The target is acylphosphatase from Weissella.

Target sequence: MQQAVRMNVFGRVQGVGFRWAARQLAERLNIKGYVVNKDDGSVLIEAQGEQADLRKFMAQVEIGPSNGTKVHHVMISSLEVNPEHTVFKIY

Starting antibody Fv, with heavy and light chains each numbered sequentially: VH: QVQLKESGPDLVQPSQTLSLTCTVSGFSLTSVNVHWVRQPPGKGLEWVGTLFYDGDTDYNSALKSRLSISRDTSKNQVFLKLSSLETEDTAMYYCTRDPDADDDYWAALYWGQGTSVTVSS VL: DIQMTQTTSSLSASLGDRVTFSCRASQDIYNFLNWYQQKPDGTVKLLIFYASNLQSGVPSRFSGSGSGTDYSLTIANLEQEDFATYFCQQHDSKSWTFGSGTKLEIK

In silico complex, binder last:
């Protein structure tokens, strides 16, 4: 029912409004977790929610949640659900 | 300090090609995006196009067939070329820059002073 | 393209007044909306980003609100420097689009 994933997103993904768009998308899909820019130019997302909503979230992130974004590659791995995630944060 | 300054001819003729330069300082063109925005006399602002930090571009669909945006990162310059000029291309032309990537909101934060271009025979 | 409508082309107000500018999008833009001020000399300044966030260095008398298709900019306690033209701009779609602007004039 509830699932969680880590996404490492590579491409033109920083400085294009990605984190703000990811939060907007997460709020629409009731996804909890966070998004953060990494020093290597990638974006890290930890996302959790209902399976169907989470799959939709991942698909839209891979397309690019903001129009200036160009996603080249996404690495996805499973996580344990973290009950401490009650909102979706930008770090 | 972050600065952008537009330069180019102030009077050009229809059918010619407009060539504008945005000279930047205080930042690297490989770390932020630069936008061109124009304003016809007495009218609102119109986005022309974006040069992304990776060198890719997006153009206003109405201008795309006549428009080229490029850069020389070593000279801190962004270029706008608009071919087949029409009198409707008369405008103030601005170059602008995004916030730093750490802020990651998408807006025209830093603006040049603008350069006035008249297209007239 | 997403159309941004500012139906009022000009407003008149006095120093100390409170004024509100309206902006309507042709579709939901999910708060991907900025407000800009353009002074008579042509200089342009970002005021508000993401519908309601005040840009650093902008006085707190400026505020933004709204959601969906309807957005507003409010200036409380108007000062001399506030008489300018105000534009909204969306960035939800590939193409940025601006409203036509509302000019604030001294009554």
């Amino acid at each position: 029912m509830q699932q969680a994933v880590r996404m490492n997103v590579f491409g033109r993904v920083q400085g294009v409004g990605f984190r703000w768009a990811a939060r907007q998308l997460a709020e629409r899909l009731n996804i909890k977790g966070y998004v953060v820019n990494k020093d290597d130019g990638s974006v890290l997302i930890e996302a959790q929610g209902e399976q169907a909503d989470l799959r939709k979230f991942m698909a839209q992130v891979e397309i690019g949640p903001s129009n200036g974004t160009k996603v080249h590659h996404v690495m996805i791995s499973s996580l344990e659900v973290n009950p401490e995630h009650t909102v979706f944060k930008i770090y | 300090q972050v600065q952008l300054k537009e330069s180019g001819p102030d009077l050009v003729q229809p059918s010619q090609t407009l060539s504008l330069t945005c000279t930047v300082s205080g930042f690297s063109l490989t770390s932020v995006n630069v936008h061109w925005v124009r304003q016809p006399p007495g009218k609102g602002l119109e986005w022309v196009g974006t040069l992304f930090y990776d060198g890719d571009t997006d153009y206003n669909s109405a201008l795309k067939s006549r428009l080229s945006i490029s850069r020389d990162t070593s000279k801190n310059q962004v270029f706008l070329k608009l071919s087949s000029l029409e009198t409707e291309d008369t405008a103030m032309y601005y170059c602008t820059r995004d916030p730093d990537a750490d802020d990651d909101y998408w807006a025209a934060l830093y603006w040049g002073q603008g350069t006035s271009v008249t297209v007239s025979s | 393209d997403i159309q941004m409508t500012q139906t009022t082309s000009s407003l008149s107000a006095s120093l100390g007044d409170r004024v509100t500018f309206s902006c309507r999008a042709s579709q939901d833009i999910y708060n991907f909306l900025n407000w800009y001020q353009q002074k008579p000399d042509g200089t342009v300044k970002l005021l508000i980003f993401y519908a309601s966030n005040l840009q650093s260095g902008v006085p707190s008398r400026f505020s933004g609100s709204g959601s969906g298709t309807d957005y507003s900019l409010t200036i409380a306690n108007l000062e001399q420097e506030d008489f300018a033209t105000y534009f909204c701009q969306q960035h939800d779609s590939k193409s940025w689009t601006f409203g036509s602007g509302t000019k604030l004039e001294i009554k």

All structures and outcomes here are computed predictions, and no affinity has been measured.

## Variant 1

Light Tyr50, in CDR-L2, rests against Trp20 on a target helix. What does light p.Tyr50Trp do?

Prediction: Computed binding goes up, and this variant becomes the parent sequence. The tryptophan keeps the Trp20 contact and also reaches target Ala21, probably because its larger ring covers more of the helix.

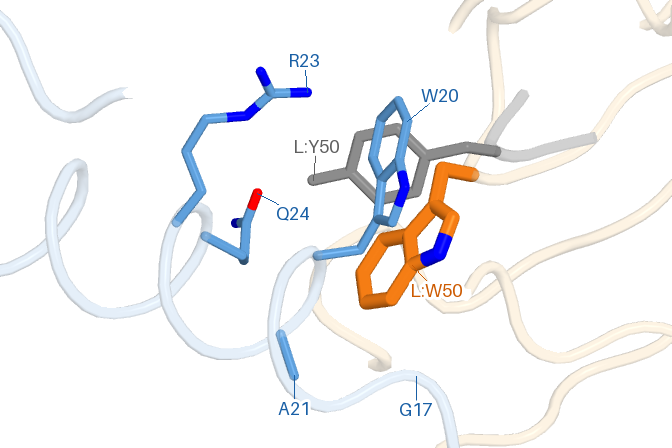
Light p.Tyr50Trp near Trp20 and Ala21, with the old side chain gray, the new one orange and target residues blue. Here and below, any dashes link polar atoms that lie close in one sampled model; the text follows the consensus of the predictions, so the two can differ.

## Variant 2

Heavy Phe52, in CDR-H2, lies against target Arg12 and Gly68, while the backbone of light Asp92 hydrogen-bonds to target Asn67. How does heavy p.Phe52Ala + light p.Asp92Ser fare?

Prediction: Computed binding goes down sharply, so the parent sequence stays. The complex cannot be modelled reliably, leaving the new contacts unknown. Removing the ring is a plausible cause, though it is not tested alone.

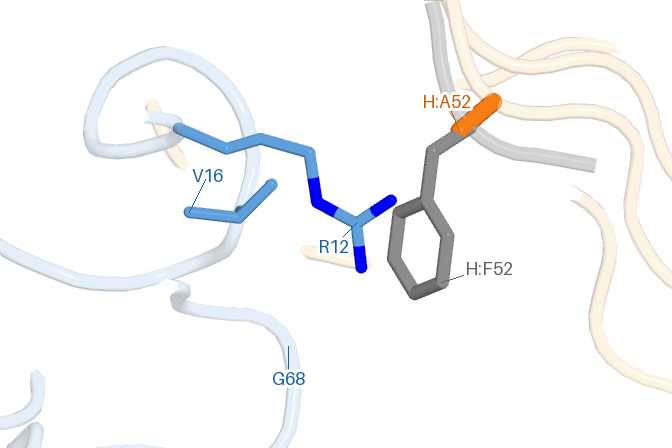
Heavy p.Phe52Ala with target Arg12, Val16 and Gly68.

## Variant 3

In CDR-H3, heavy Trp106 touches target Val16 and Gly68, and heavy Ala108 has no lasting target contact. What follows from heavy p.Trp106Tyr + p.Ala108Leu?

Prediction: Computed binding goes up, and both substitutions join the parent sequence. Tyr106 keeps the old contacts and adds target Gly17, while Leu108 stays off the target. A smaller ring may fit these glycine-containing loops better, but leucine could also help indirectly.

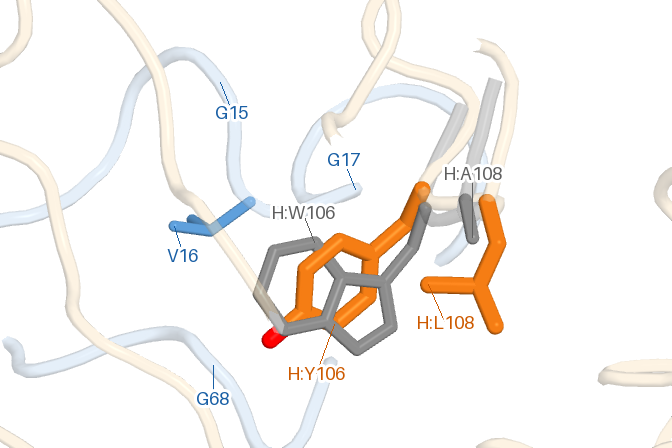
Heavy p.Trp106Tyr + p.Ala108Leu with target Val16, Gly17 and Gly68.

## Variant 4

Heavy Asp98, in CDR-H3, only grazes target Gly15. Does heavy p.Asp98Glu matter?

Prediction: Computed binding goes down, and the substitution is dropped. Glutamate keeps the charge and the same faint touch, so the contacts do not explain the decline.

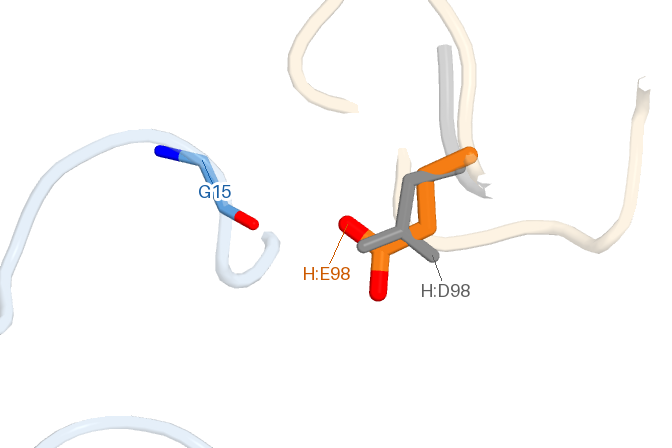
Heavy p.Asp98Glu beside target Gly15.

## Variant 5

Heavy Tyr106 covers target Val16, Gly17 and Gly68, and light Trp50 now spans target Trp20, Ala21 and Gln24. What about heavy p.Tyr106Glu + light p.Trp50Tyr?

Prediction: The pair is set aside, as computed binding goes down. Glu106 touches Val16 and hydrogen-bonds to the Gly68 backbone but loses Gly17. Tyr50 reaches only Trp20. Reduced aromatic coverage at both sites probably outweighs the new bond.

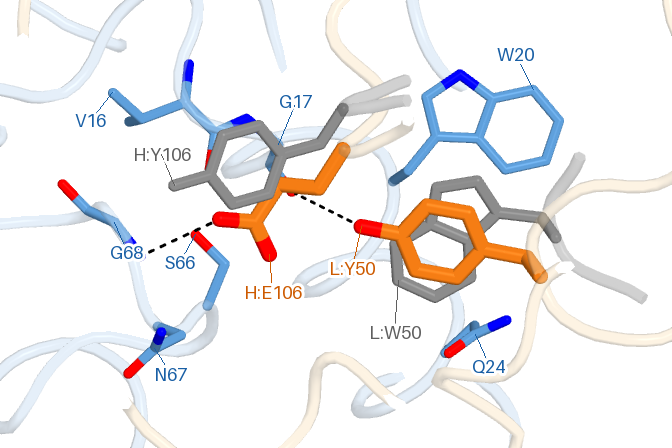
Heavy p.Tyr106Glu + light p.Trp50Tyr with target Val16, Gly17, Trp20, Gln24 and Gly68.

## Variant 6

Heavy Asp102 hydrogen-bonds through its backbone to target Arg19, and light Asp92, in CDR-L3, now just brushes target Asn67. What is the effect of heavy p.Asp102Asn + light p.Asp92Lys?

Prediction: Computed binding goes up, making this the new parent sequence. Both positions keep their contacts, and a few others nearby are lost, so contacts do not account for the gain. The shift toward positive charge may matter, but neither substitution can be credited alone.

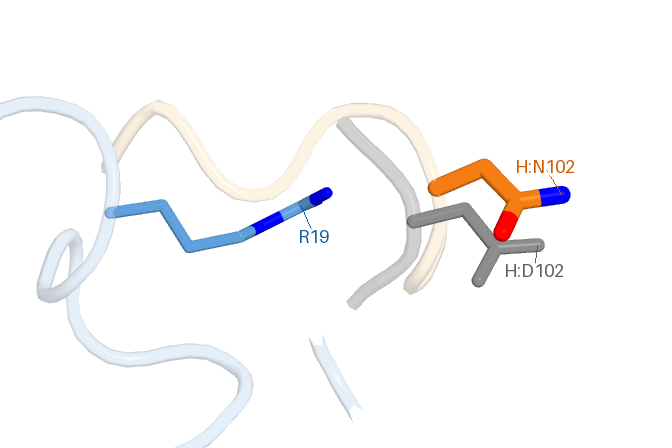
Heavy p.Asp102Asn beside target Arg19.

## Variant 7

Light Phe32, in CDR-L1, sits against target Ala21 and Ser66. What happens with light p.Phe32Leu?

Prediction: Computed binding goes down a long way, and the parent sequence keeps phenylalanine. Leucine makes no stable target contact. Although also hydrophobic, it seems to lack the reach and flat face needed to bridge the helix and the neighboring loop.

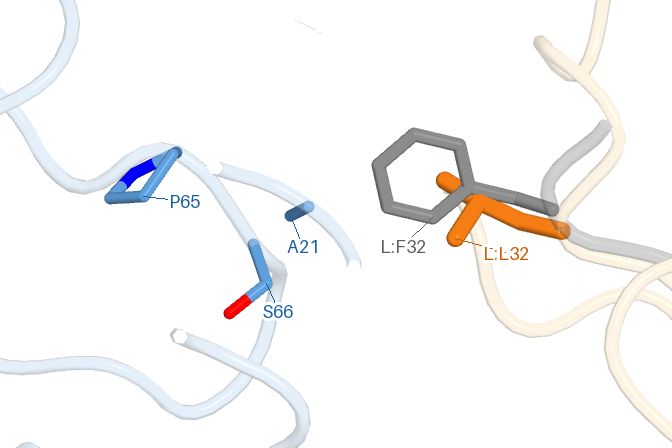
Light p.Phe32Leu with target Ala21, Pro65 and Ser66.

## Variant 8

Heavy Asp104 forms a salt bridge with target Arg19 and hydrogen-bonds to the backbone of target Gly15 and Gly17. Light Asn31 hydrogen-bonds to target Gln24. How does heavy p.Asp104Ser + light p.Asn31Gly compare?

Prediction: Computed binding goes down, and neither is kept. Ser104 holds Gly15 but loses the Gly17 bond and, being uncharged, the salt bridge. Gly31 has no side chain to offer Gln24. Either loss could be responsible.

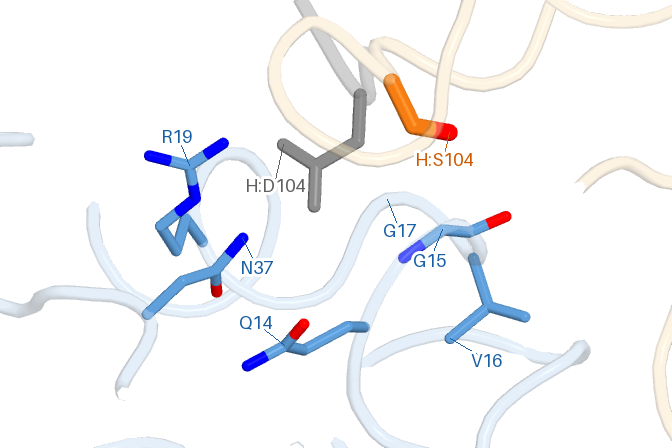
Heavy p.Asp104Ser with target Gly15, Gly17 and Arg19.

## Variant 9

Heavy Asp54, in CDR-H2, pairs its charge with target Arg12, and light Trp50 contacts target Trp20, Ala21 and Gln24. Where does heavy p.Asp54Trp + light p.Trp50Phe lead?

Prediction: Computed binding goes down steeply, leaving the parent sequence in place. Trp54 trades the salt bridge for contact with target Arg12, Val16 and Gly68, apparently crowding heavy Phe52 off Arg12 and Val16. Phe50 also falls short of Gln24, so both substitutions may contribute.

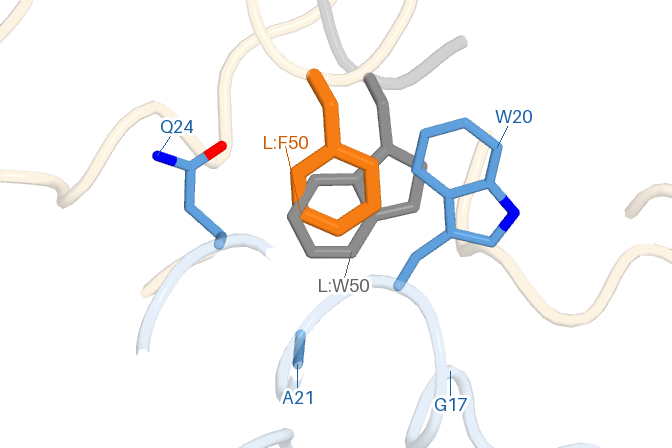
Light p.Trp50Phe with target Trp20, Ala21 and Gln24.

## Variant 10

Heavy Asp58 has no persistent target contact, and heavy Asn102 meets target Arg19 through its backbone. What does heavy p.Asp58Gly + p.Asn102Leu bring?

Prediction: This pair is discarded because computed binding goes down. Leu102 preserves the backbone bond and Gly58 remains away from the target, so the contacts offer no explanation.

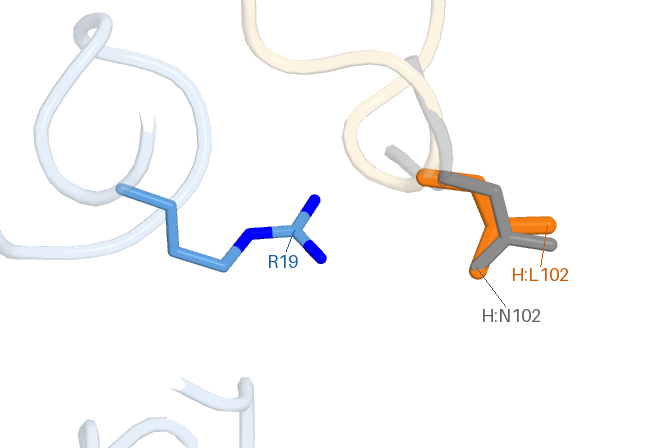
Heavy p.Asn102Leu beside target Arg19.

## Variant 11

Heavy Phe52 now touches target Arg12, Val16 and Gly68, and light Asn53 leans on target Trp20. What results from heavy p.Phe52Ile + light p.Asn53Thr?

Prediction: Computed binding goes down greatly, and the parent sequence stands. Ile52 retains only Arg12, and Thr53 hardly meets Trp20. These shorter or branched side chains probably fill their sites less well.

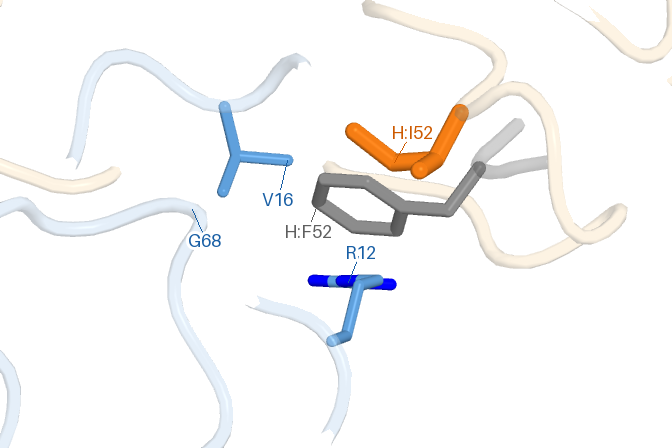
Heavy p.Phe52Ile with target Arg12, Val16 and Gly68.

## Variant 12

Heavy Tyr105, in CDR-H3, lies against target Trp20, and heavy Phe52 has the same partners as before. How does heavy p.Phe52Val + p.Tyr105Gln do?

Prediction: By a wide margin, computed binding goes down, and the variant is dropped. Val52 touches only target Arg12, while Gln105 merely skims Trp20. Each site loses a ring, and the lost packing is the likely cost.

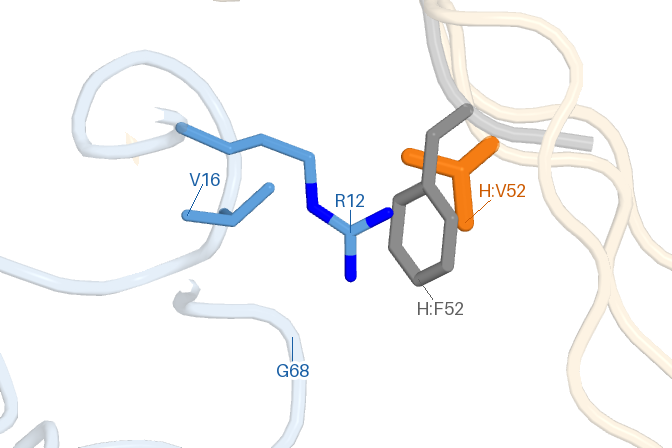
Heavy p.Phe52Val with target Arg12, Val16 and Gly68.

## Variant 13

Heavy Asp56 forms salt bridges with target Arg12 and Lys70, near where heavy Phe52 meets Arg12, Val16 and Gly68. What comes of heavy p.Phe52Met + p.Asp56Met?

Prediction: Computed binding goes down substantially, so neither is adopted. Met52 reaches Arg12 and Gly68 but misses Val16. Neutral Met56 loses the salt bridges and scarcely touches Arg12. Both packing and charge pairing probably suffer.

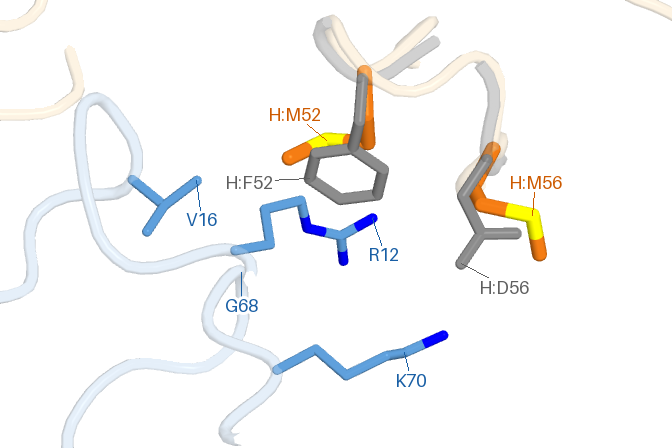
Heavy p.Phe52Met + p.Asp56Met with target Arg12, Val16, Gly68 and Lys70.

## Variant 14

Heavy Asp58 is off the interface, and light Lys92 lightly brushes target Asn67. What is expected of heavy p.Asp58Glu + light p.Lys92Arg?

Prediction: Computed binding holds about level, and the parent sequence is retained. Glu58 makes no steady contact, while Arg92 comes near the like-charged target Arg28 without evident net cost. Conserving charge at peripheral sites may explain the tolerance.

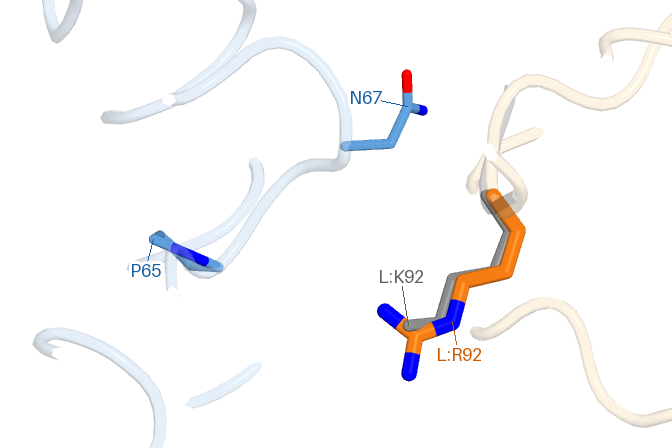
Light p.Lys92Arg near target Pro65 and Asn67.

## Variant 15

Heavy Tyr105 and light Asn53 both contact target Trp20. How does heavy p.Tyr105Glu + light p.Asn53Ala turn out?

Prediction: Computed binding goes down, and the pair is not carried forward. Ala53 still touches Trp20, but Glu105 hardly does. As with glutamine earlier, a flexible polar side chain seems a poor replacement for the ring, though neither is tested alone.

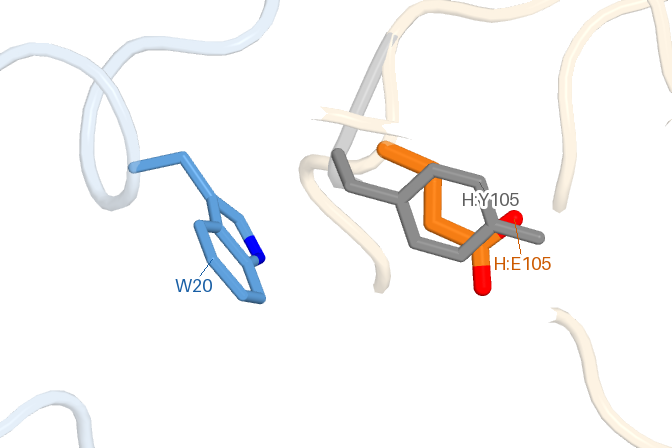
Heavy p.Tyr105Glu beside target Trp20.

## Variant 16

Heavy Asp56 pairs with target Arg12 and Lys70, and heavy Asp98 grazes target Gly15. What does heavy p.Asp56Leu + p.Asp98Leu do?

Prediction: Computed binding goes down heavily, and the parent sequence is unchanged. Leu56 rests against Lys70 without any salt bridge, and Leu98 still only grazes Gly15. Lost charge pairing is a likely cause, but variant 4 shows that position 98 is sensitive too.

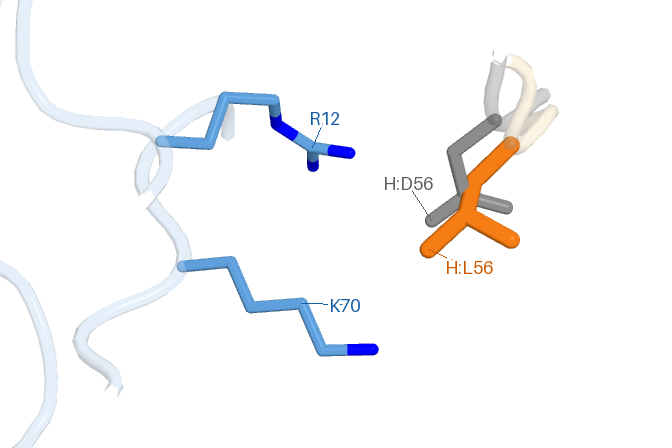
Heavy p.Asp56Leu with target Arg12 and Lys70.

## What the predictions favor

The best design is variant 6, with computed binding far above the start and a confidently modelled interface. It carries heavy p.Asp102Asn + p.Trp106Tyr + p.Ala108Leu and light p.Tyr50Trp + p.Asp92Lys.

Final sequence: VH: QVQLKESGPDLVQPSQTLSLTCTVSGFSLTSVNVHWVRQPPGKGLEWVGTLFYDGDTDYNSALKSRLSISRDTSKNQVFLKLSSLETEDTAMYYCTRDPDANDDYYALLYWGQGTSVTVSS VL: DIQMTQTTSSLSASLGDRVTFSCRASQDIYNFLNWYQQKPDGTVKLLIFWASNLQSGVPSRFSGSGSGTDYSLTIANLEQEDFATYFCQQHKSKSWTFGSGTKLEIK

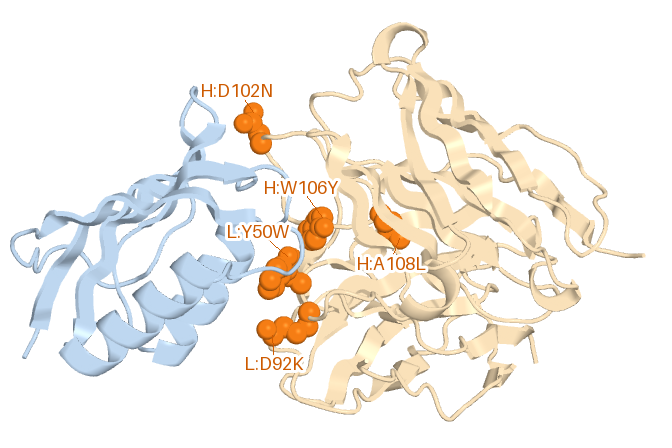
The final complex, with the target pale blue, the binder pale orange and side chains that differ from the start as orange spheres.

The predictions favor aromatic side chains over the target's helix and adjoining loops. Single substitutions support light Trp50 against Trp20 and Ala21, and light Phe32 between Ala21 and Ser66. Paired substitutions suggest keeping heavy Phe52 and Tyr106 around target Val16 and Gly68, and heavy Tyr105 against Trp20.

They also favor acidic side chains facing the target's basic ones: heavy Asp54 and Asp56 at Arg12 and Lys70, and heavy Asp104 at Arg19. This evidence also comes from pairs. Negative charge is not needed everywhere, since heavy Asn102 with light Lys92 does better than the original aspartates.

The changes to avoid are swapping those rings for non-aromatic side chains, removing the salt bridges, adding bulk at heavy 54, and altering heavy Asp98 on the assumption that a faint contact makes it dispensable.